Researcher: The target is an ACT domain-containing protein from Caldivirga: MCRVVGEVGNVFGQVYRSMLASPSGLFVFLIALPNRSGTLARLTSRLAELNLNLITTYAYSVSEDLAMALLVYEAKDGLFEKAIEELRKGGAMVREAYEIKITRVLS

The starting nanobody, numbered sequentially along its chain, is: DVQLVESGGGLVQPGGSLRLSCAASESPISDIQVAWYRQGPGEQRELVAVIFLEDIPYYADSVKGRFTISRDNAKNMVYLLMSNLRPEDTAVYYCNRDPTAPWGQGTQVTVSS

Modeller: All structures and outcomes here are computed predictions, not measurements.

Researcher: What does Phe52Leu do in the binder's CDR2?

Modeller: Phe52 rests against the target's Leu33, Pro34, Leu66 and Met93. The calculation strongly disfavors the mutant. Leucine keeps only Leu33 and Leu66, suggesting that it is too small to cover this hydrophobic patch.

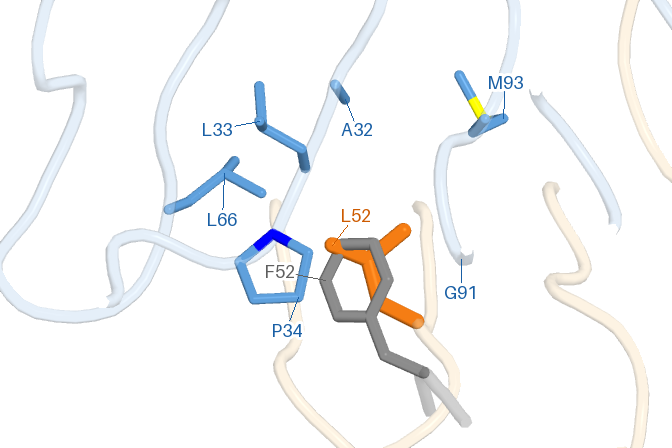
Phe52Leu, with the old side chain gray, the new one orange, and target residues including Leu33, Pro34, Leu66 and Met93 blue. Each close-up shows one of several predicted models, with close polar atoms joined by dashes; the text counts only contacts that most of the models share.

Researcher: What about Asp98Tyr, in CDR3?

Modeller: Asp98 forms a salt bridge with target Arg88, touches Met93 and Val94, and hydrogen-bonds to the Val94 backbone. Tyrosine is heavily disfavored. The mutant has no reliable placement on the target, perhaps because a bulky neutral ring cannot reproduce those polar interactions.

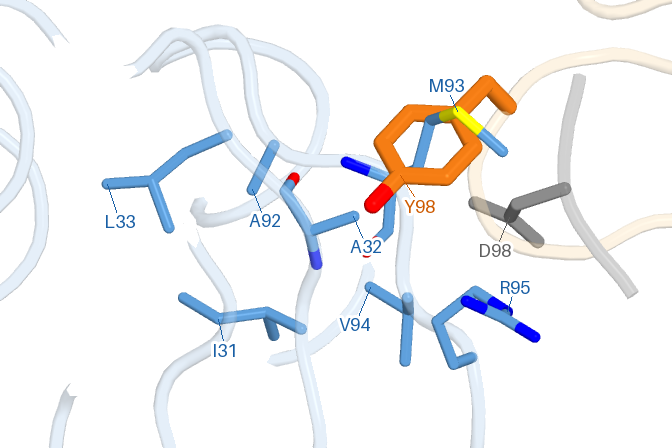
Asp98Tyr laid onto the parent's pose, near target Met93, Val94 and Arg95.

Researcher: And Asp98Met, which puts a flexible chain in place of the acid facing target Arg88?

Modeller: It too is disfavored by a wide margin. Its position on the target is uncertain, and flexibility apparently does not make up for the missing carboxylate.

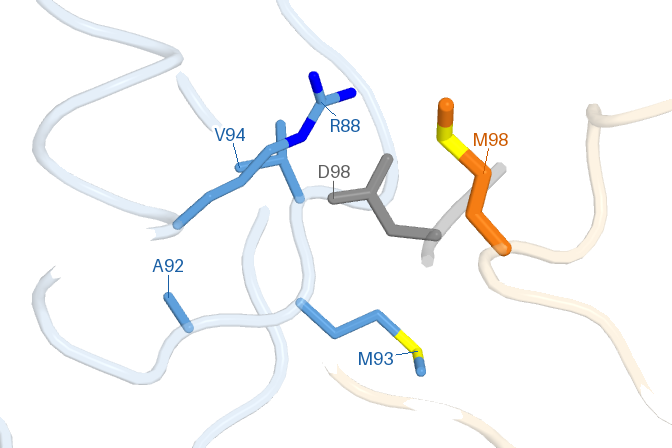
Asp98Met beside target Arg88, Met93 and Val94.

Researcher: How does Pro57Asp fare in CDR2?

Modeller: Pro57 only grazes target Asp65. The calculation is essentially indifferent, so proline stays. Aspartate makes equally little contact, which probably explains why its charge hardly matters.

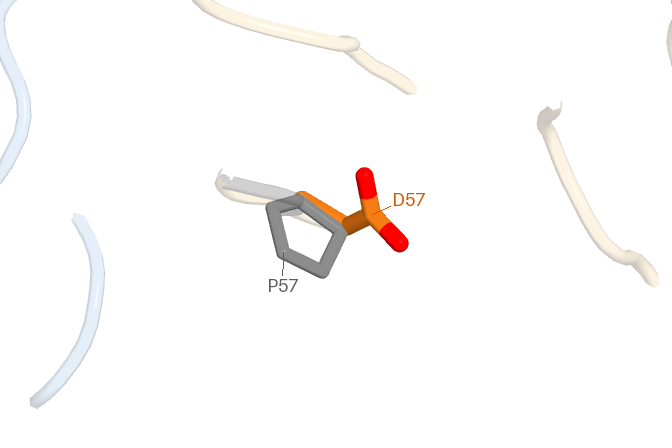
Pro57Asp, with no target residue close enough to be drawn.

Researcher: What happens next door with Tyr58Arg?

Modeller: Tyr58 lies against target Leu66, and the change is strongly disfavored. Arginine still reaches Leu66, but binder Gln33 loses its hydrogen bond to the target's Arg88 backbone, and binder Pro99 leaves target Arg95. The ring may help seat the whole binder.

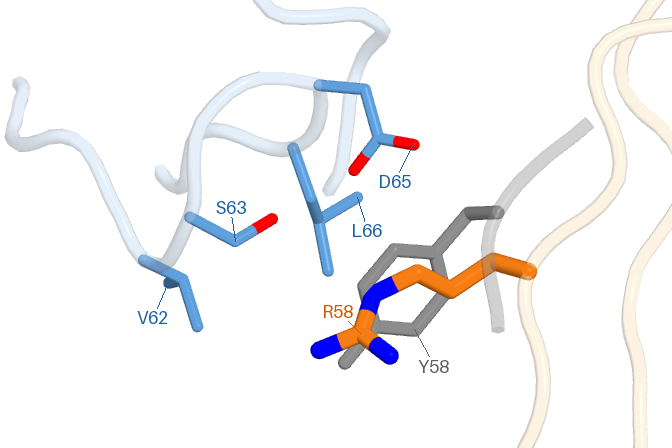
Tyr58Arg near target Ser63, Asp65 and Leu66.

Researcher: What about Thr100Leu in CDR3?

Modeller: Thr100 hydrogen-bonds to target Arg88 and touches Val94 and Glu96. The calculation favors this mutant, which becomes the parent for further changes. Leucine settles against target Ile84, in a helix, and Val94, in a strand. Covering these nonpolar side chains seems to outweigh losing the hydrogen bonds from both Thr100 and binder Gln33 to target Arg88.

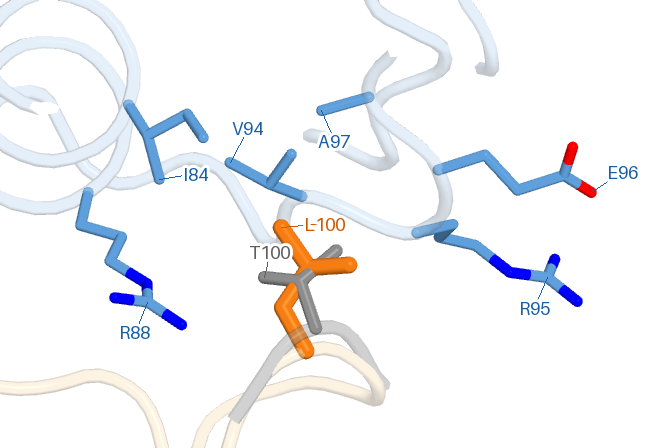
Thr100Leu among target Ile84, Arg88, Val94 and Glu96.

Researcher: On that parent, what does Tyr58Leu do, replacing the ring beside target Leu66?

Modeller: It is sharply disfavored. Leucine keeps that contact, but binder Phe52 loses target Ala32 and Leu66. Hydrophobicity alone appears insufficient, and the tyrosine may help position Phe52.

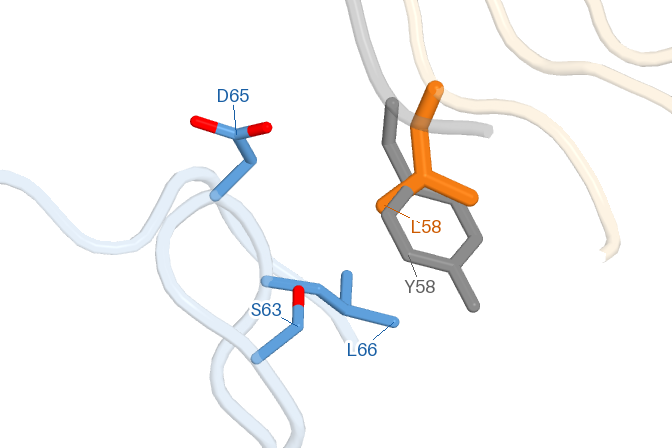
Tyr58Leu with target Ser63, Asp65 and Leu66.

Researcher: And Asp98Val?

Modeller: The parent's Asp98 still links target Arg88 and the Val94 backbone. The calculation strongly disfavors valine. No dependable arrangement emerges, plausibly because this branched side chain offers neither charge nor hydrogen bonding.

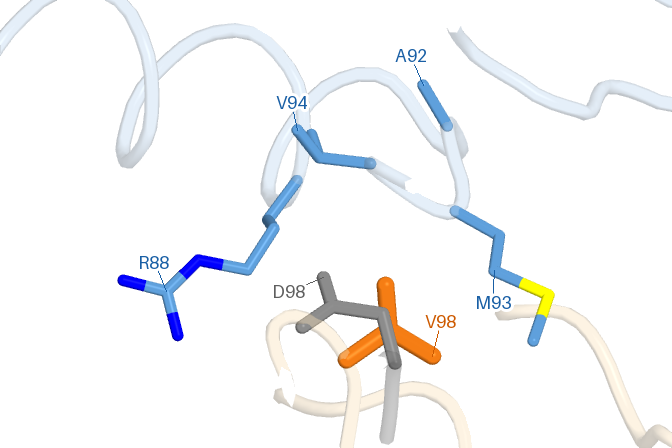
Asp98Val beside target Arg88, Met93 and Val94.

Researcher: What does Arg97Trp do in CDR3?

Modeller: Arg97 lies against target Arg88, although both are positive. Tryptophan is heavily disfavored. The predicted complex is too uncertain for contacts to explain why, but removing a like-charge pair is evidently no guarantee of improvement.

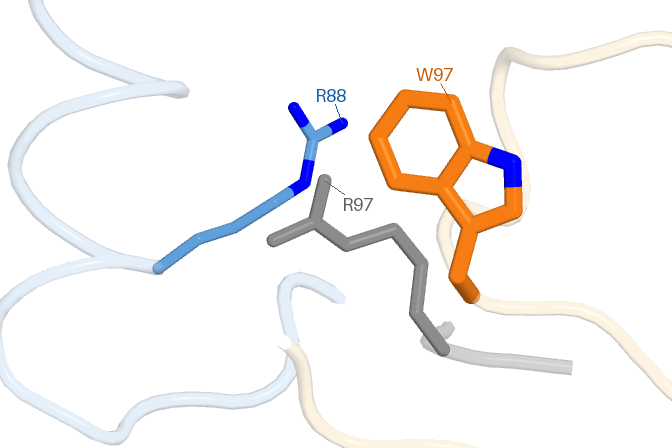
Arg97Trp next to target Arg88.

Researcher: How about Leu100Tyr, where leucine touches target Ile84 and Val94?

Modeller: The mutant is disfavored. Tyrosine keeps both contacts, adds target Ala97 and hydrogen-bonds to target Glu81, so the contacts alone do not explain the result. The rigid ring may fit less comfortably between helix and strand.

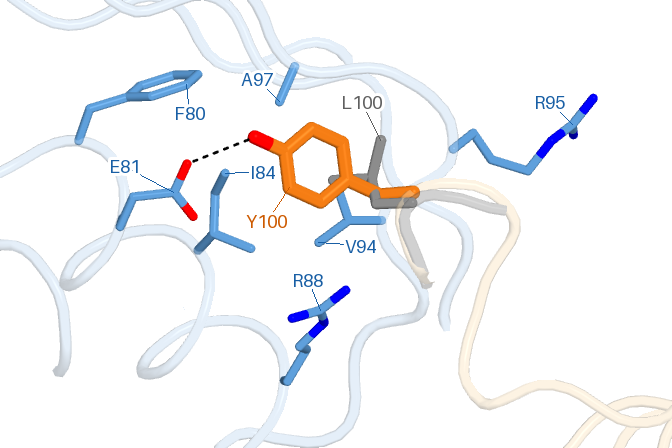
Leu100Tyr among target Glu81, Ile84, Val94 and Ala97.

Researcher: What happens with Pro99Glu?

Modeller: Pro99, in CDR3, leans on target Arg95. Glutamate is favored by the calculation and joins Leu100 in the parent. It keeps the contact and adds a salt bridge to Arg95, the likely source of the gain. Binder Gln33 also regains its hydrogen bond to the target's Arg88 backbone, and binder Leu100 reaches target Glu96.

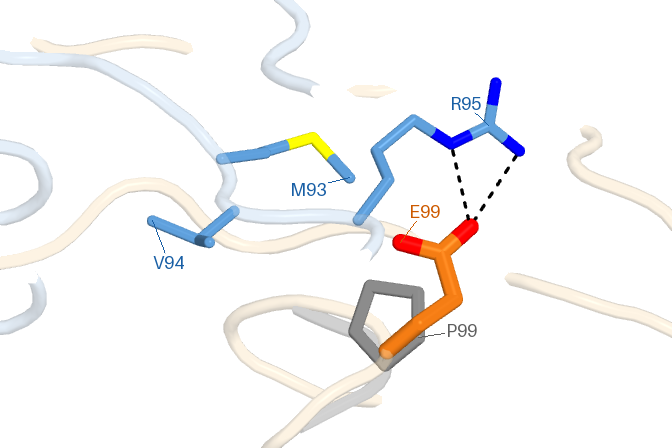
Pro99Glu with target Met93, Val94 and Arg95.

Researcher: And Asp98Ser, exchanging the partner of target Arg88 for a small polar residue?

Modeller: The calculation disfavors it. Serine retains target Met93 and the hydrogen bond to the Val94 backbone, but loses the salt bridge, while binder Gln33 lets go of target Ala92. A small polar residue seems to do only part of aspartate's job.

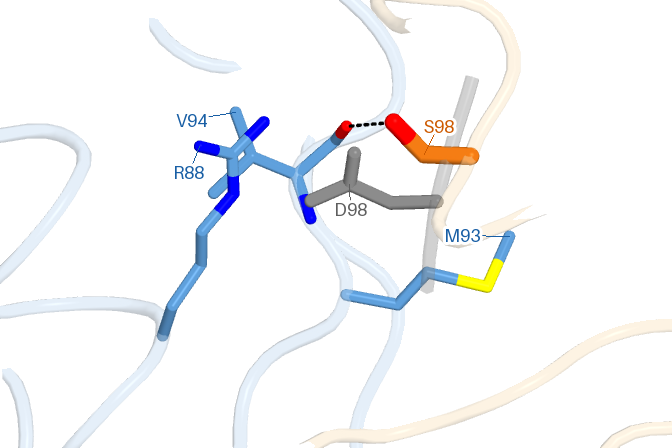
Asp98Ser beside target Arg88, Met93 and Val94.

Researcher: What about Asp98Trp?

Modeller: This replaces the same acid, held against target Arg88, Met93 and Val94, and is disfavored by a large margin. The binder cannot be placed with confidence. Crowding probably compounds the loss of charge.

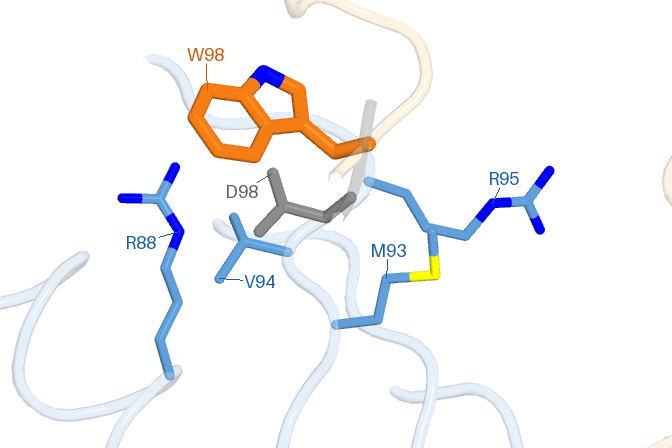
Asp98Trp near target Arg88, Met93, Val94 and Arg95.

Researcher: How does Gln33Val fare in CDR1?

Modeller: Gln33 hydrogen-bonds to the target backbone at Arg88 and Ala92, and touches Gly91 and Ala92. Valine is favored, and the parent now carries it with Glu99 and Leu100. It gives up the hydrogen bonds and nestles against target Gly91 and Met93, while binder Phe52 loses Met93. A compact nonpolar contact may be worth more here than hydrogen bonds that must compete with water.

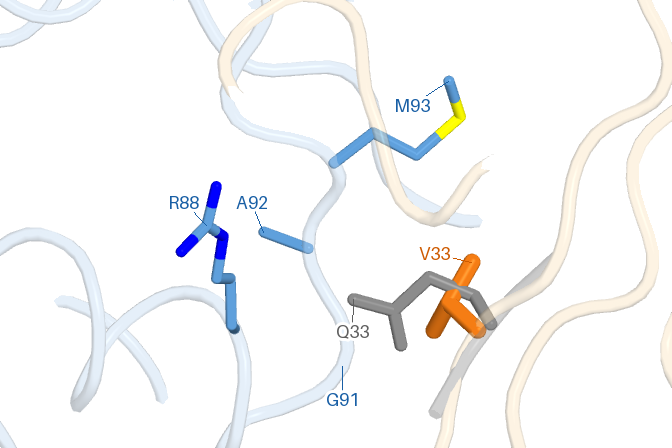
Gln33Val with target Arg88, Gly91, Ala92 and Met93.

Researcher: What does Asp98Tyr do in this parent, where aspartate still holds target Arg88 and Val94?

Modeller: Again the calculation strongly disfavors it. Tyrosine now touches and hydrogen-bonds to Arg88, but the salt bridge and the bond to the Val94 backbone are gone. Binder Arg97 also loses a salt bridge with target Glu85, suggesting that the ring disturbs its neighbor.

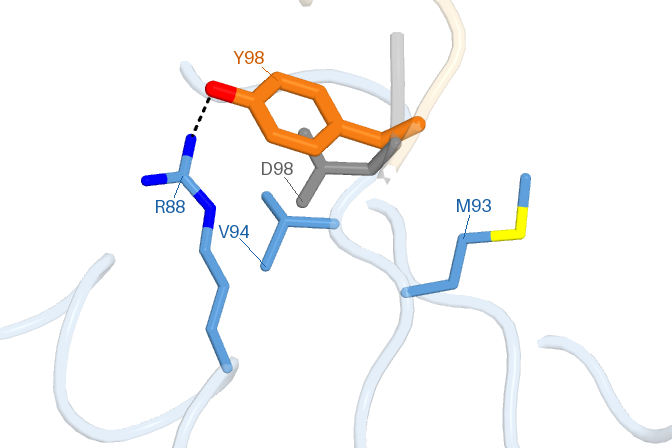
Asp98Tyr beside target Arg88, Met93 and Val94.

Researcher: And Asp98Met, replacing that same link to Arg88 and Val94?

Modeller: It remains heavily disfavored. Methionine touches both target residues without either polar interaction, and binder Leu100 loses target Ile84. Simply filling the space appears inadequate.

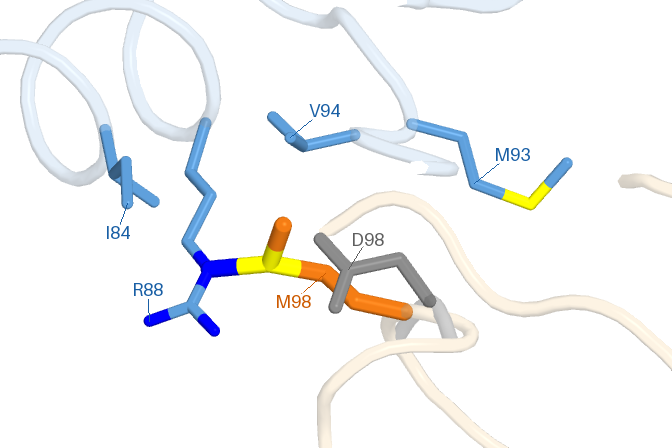
Asp98Met near target Ile84, Arg88, Met93 and Val94.

Researcher: What about Leu100Phe?

Modeller: Leu100 now contacts target Ile84, Val94, Arg95 and Glu96. Phenylalanine is disfavored. It keeps Ile84 and reaches target Ala97, but loses the others. Together with the tyrosine result, this suggests that the site suits an aliphatic shape better than a ring.

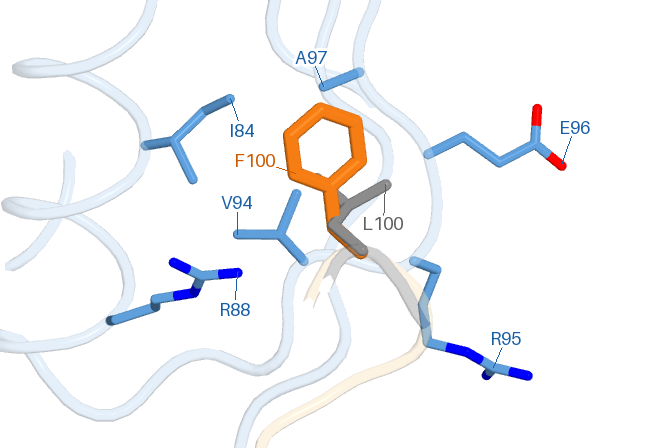
Leu100Phe among target Ile84, Val94, Glu96 and Ala97.

Researcher: How does Tyr58Arg fare in this parent, with tyrosine still against target Leu66?

Modeller: The calculation disfavors it, though less severely than before. Arginine touches target Asp65 and Leu66 and hydrogen-bonds to the Asp65 backbone. These contacts apparently do not replace the ring's support.

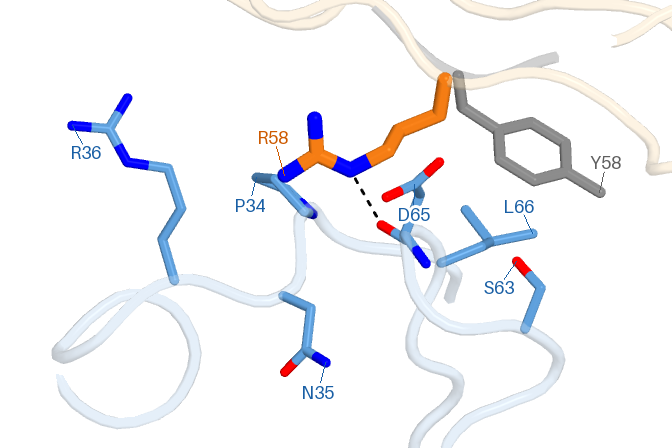
Tyr58Arg near target Arg36, Asp65 and Leu66.

Researcher: Which design comes out best overall?

Modeller: Gln33Val/Pro99Glu/Thr100Leu, which the calculation strongly favors over the start: DVQLVESGGGLVQPGGSLRLSCAASESPISDIVVAWYRQGPGEQRELVAVIFLEDIPYYADSVKGRFTISRDNAKNMVYLLMSNLRPEDTAVYYCNRDELAPWGQGTQVTVSS

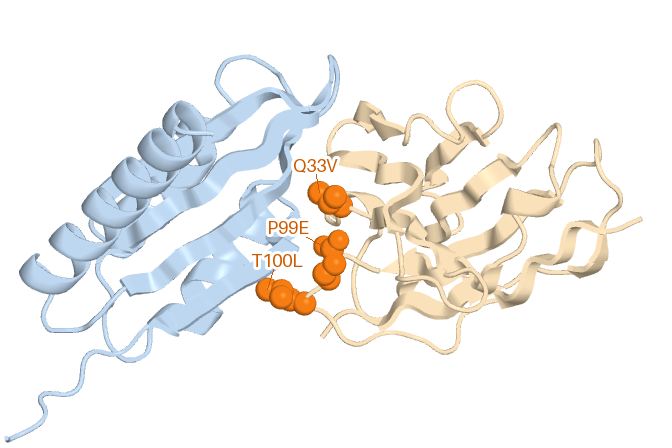
The whole final complex, with the target pale blue, the binder pale orange and the changed side chains as orange spheres.

Researcher: What does this target want from a binder?

Modeller: The predictions favor acidic CDR3 residues facing the target's arginines: Asp98 for Arg88 and the Val94 backbone, and Glu99 for Arg95. Beside them, they favor binder Arg97, which pairs with target Glu85 in the final design, and an aliphatic Leu100 against target Ile84 and Val94.

They also favor nonpolar cover for target Met93, supplied by binder Val33 along with the unvaried Ala35 and Val50, and aromatic rings at binder positions 52 and 58 over the patch around target Leu66. They argue against losing those rings, removing the acid at 98, or putting tryptophan at 97 or an aromatic residue at 100. An extra hydrogen bond does not by itself mean better predicted binding.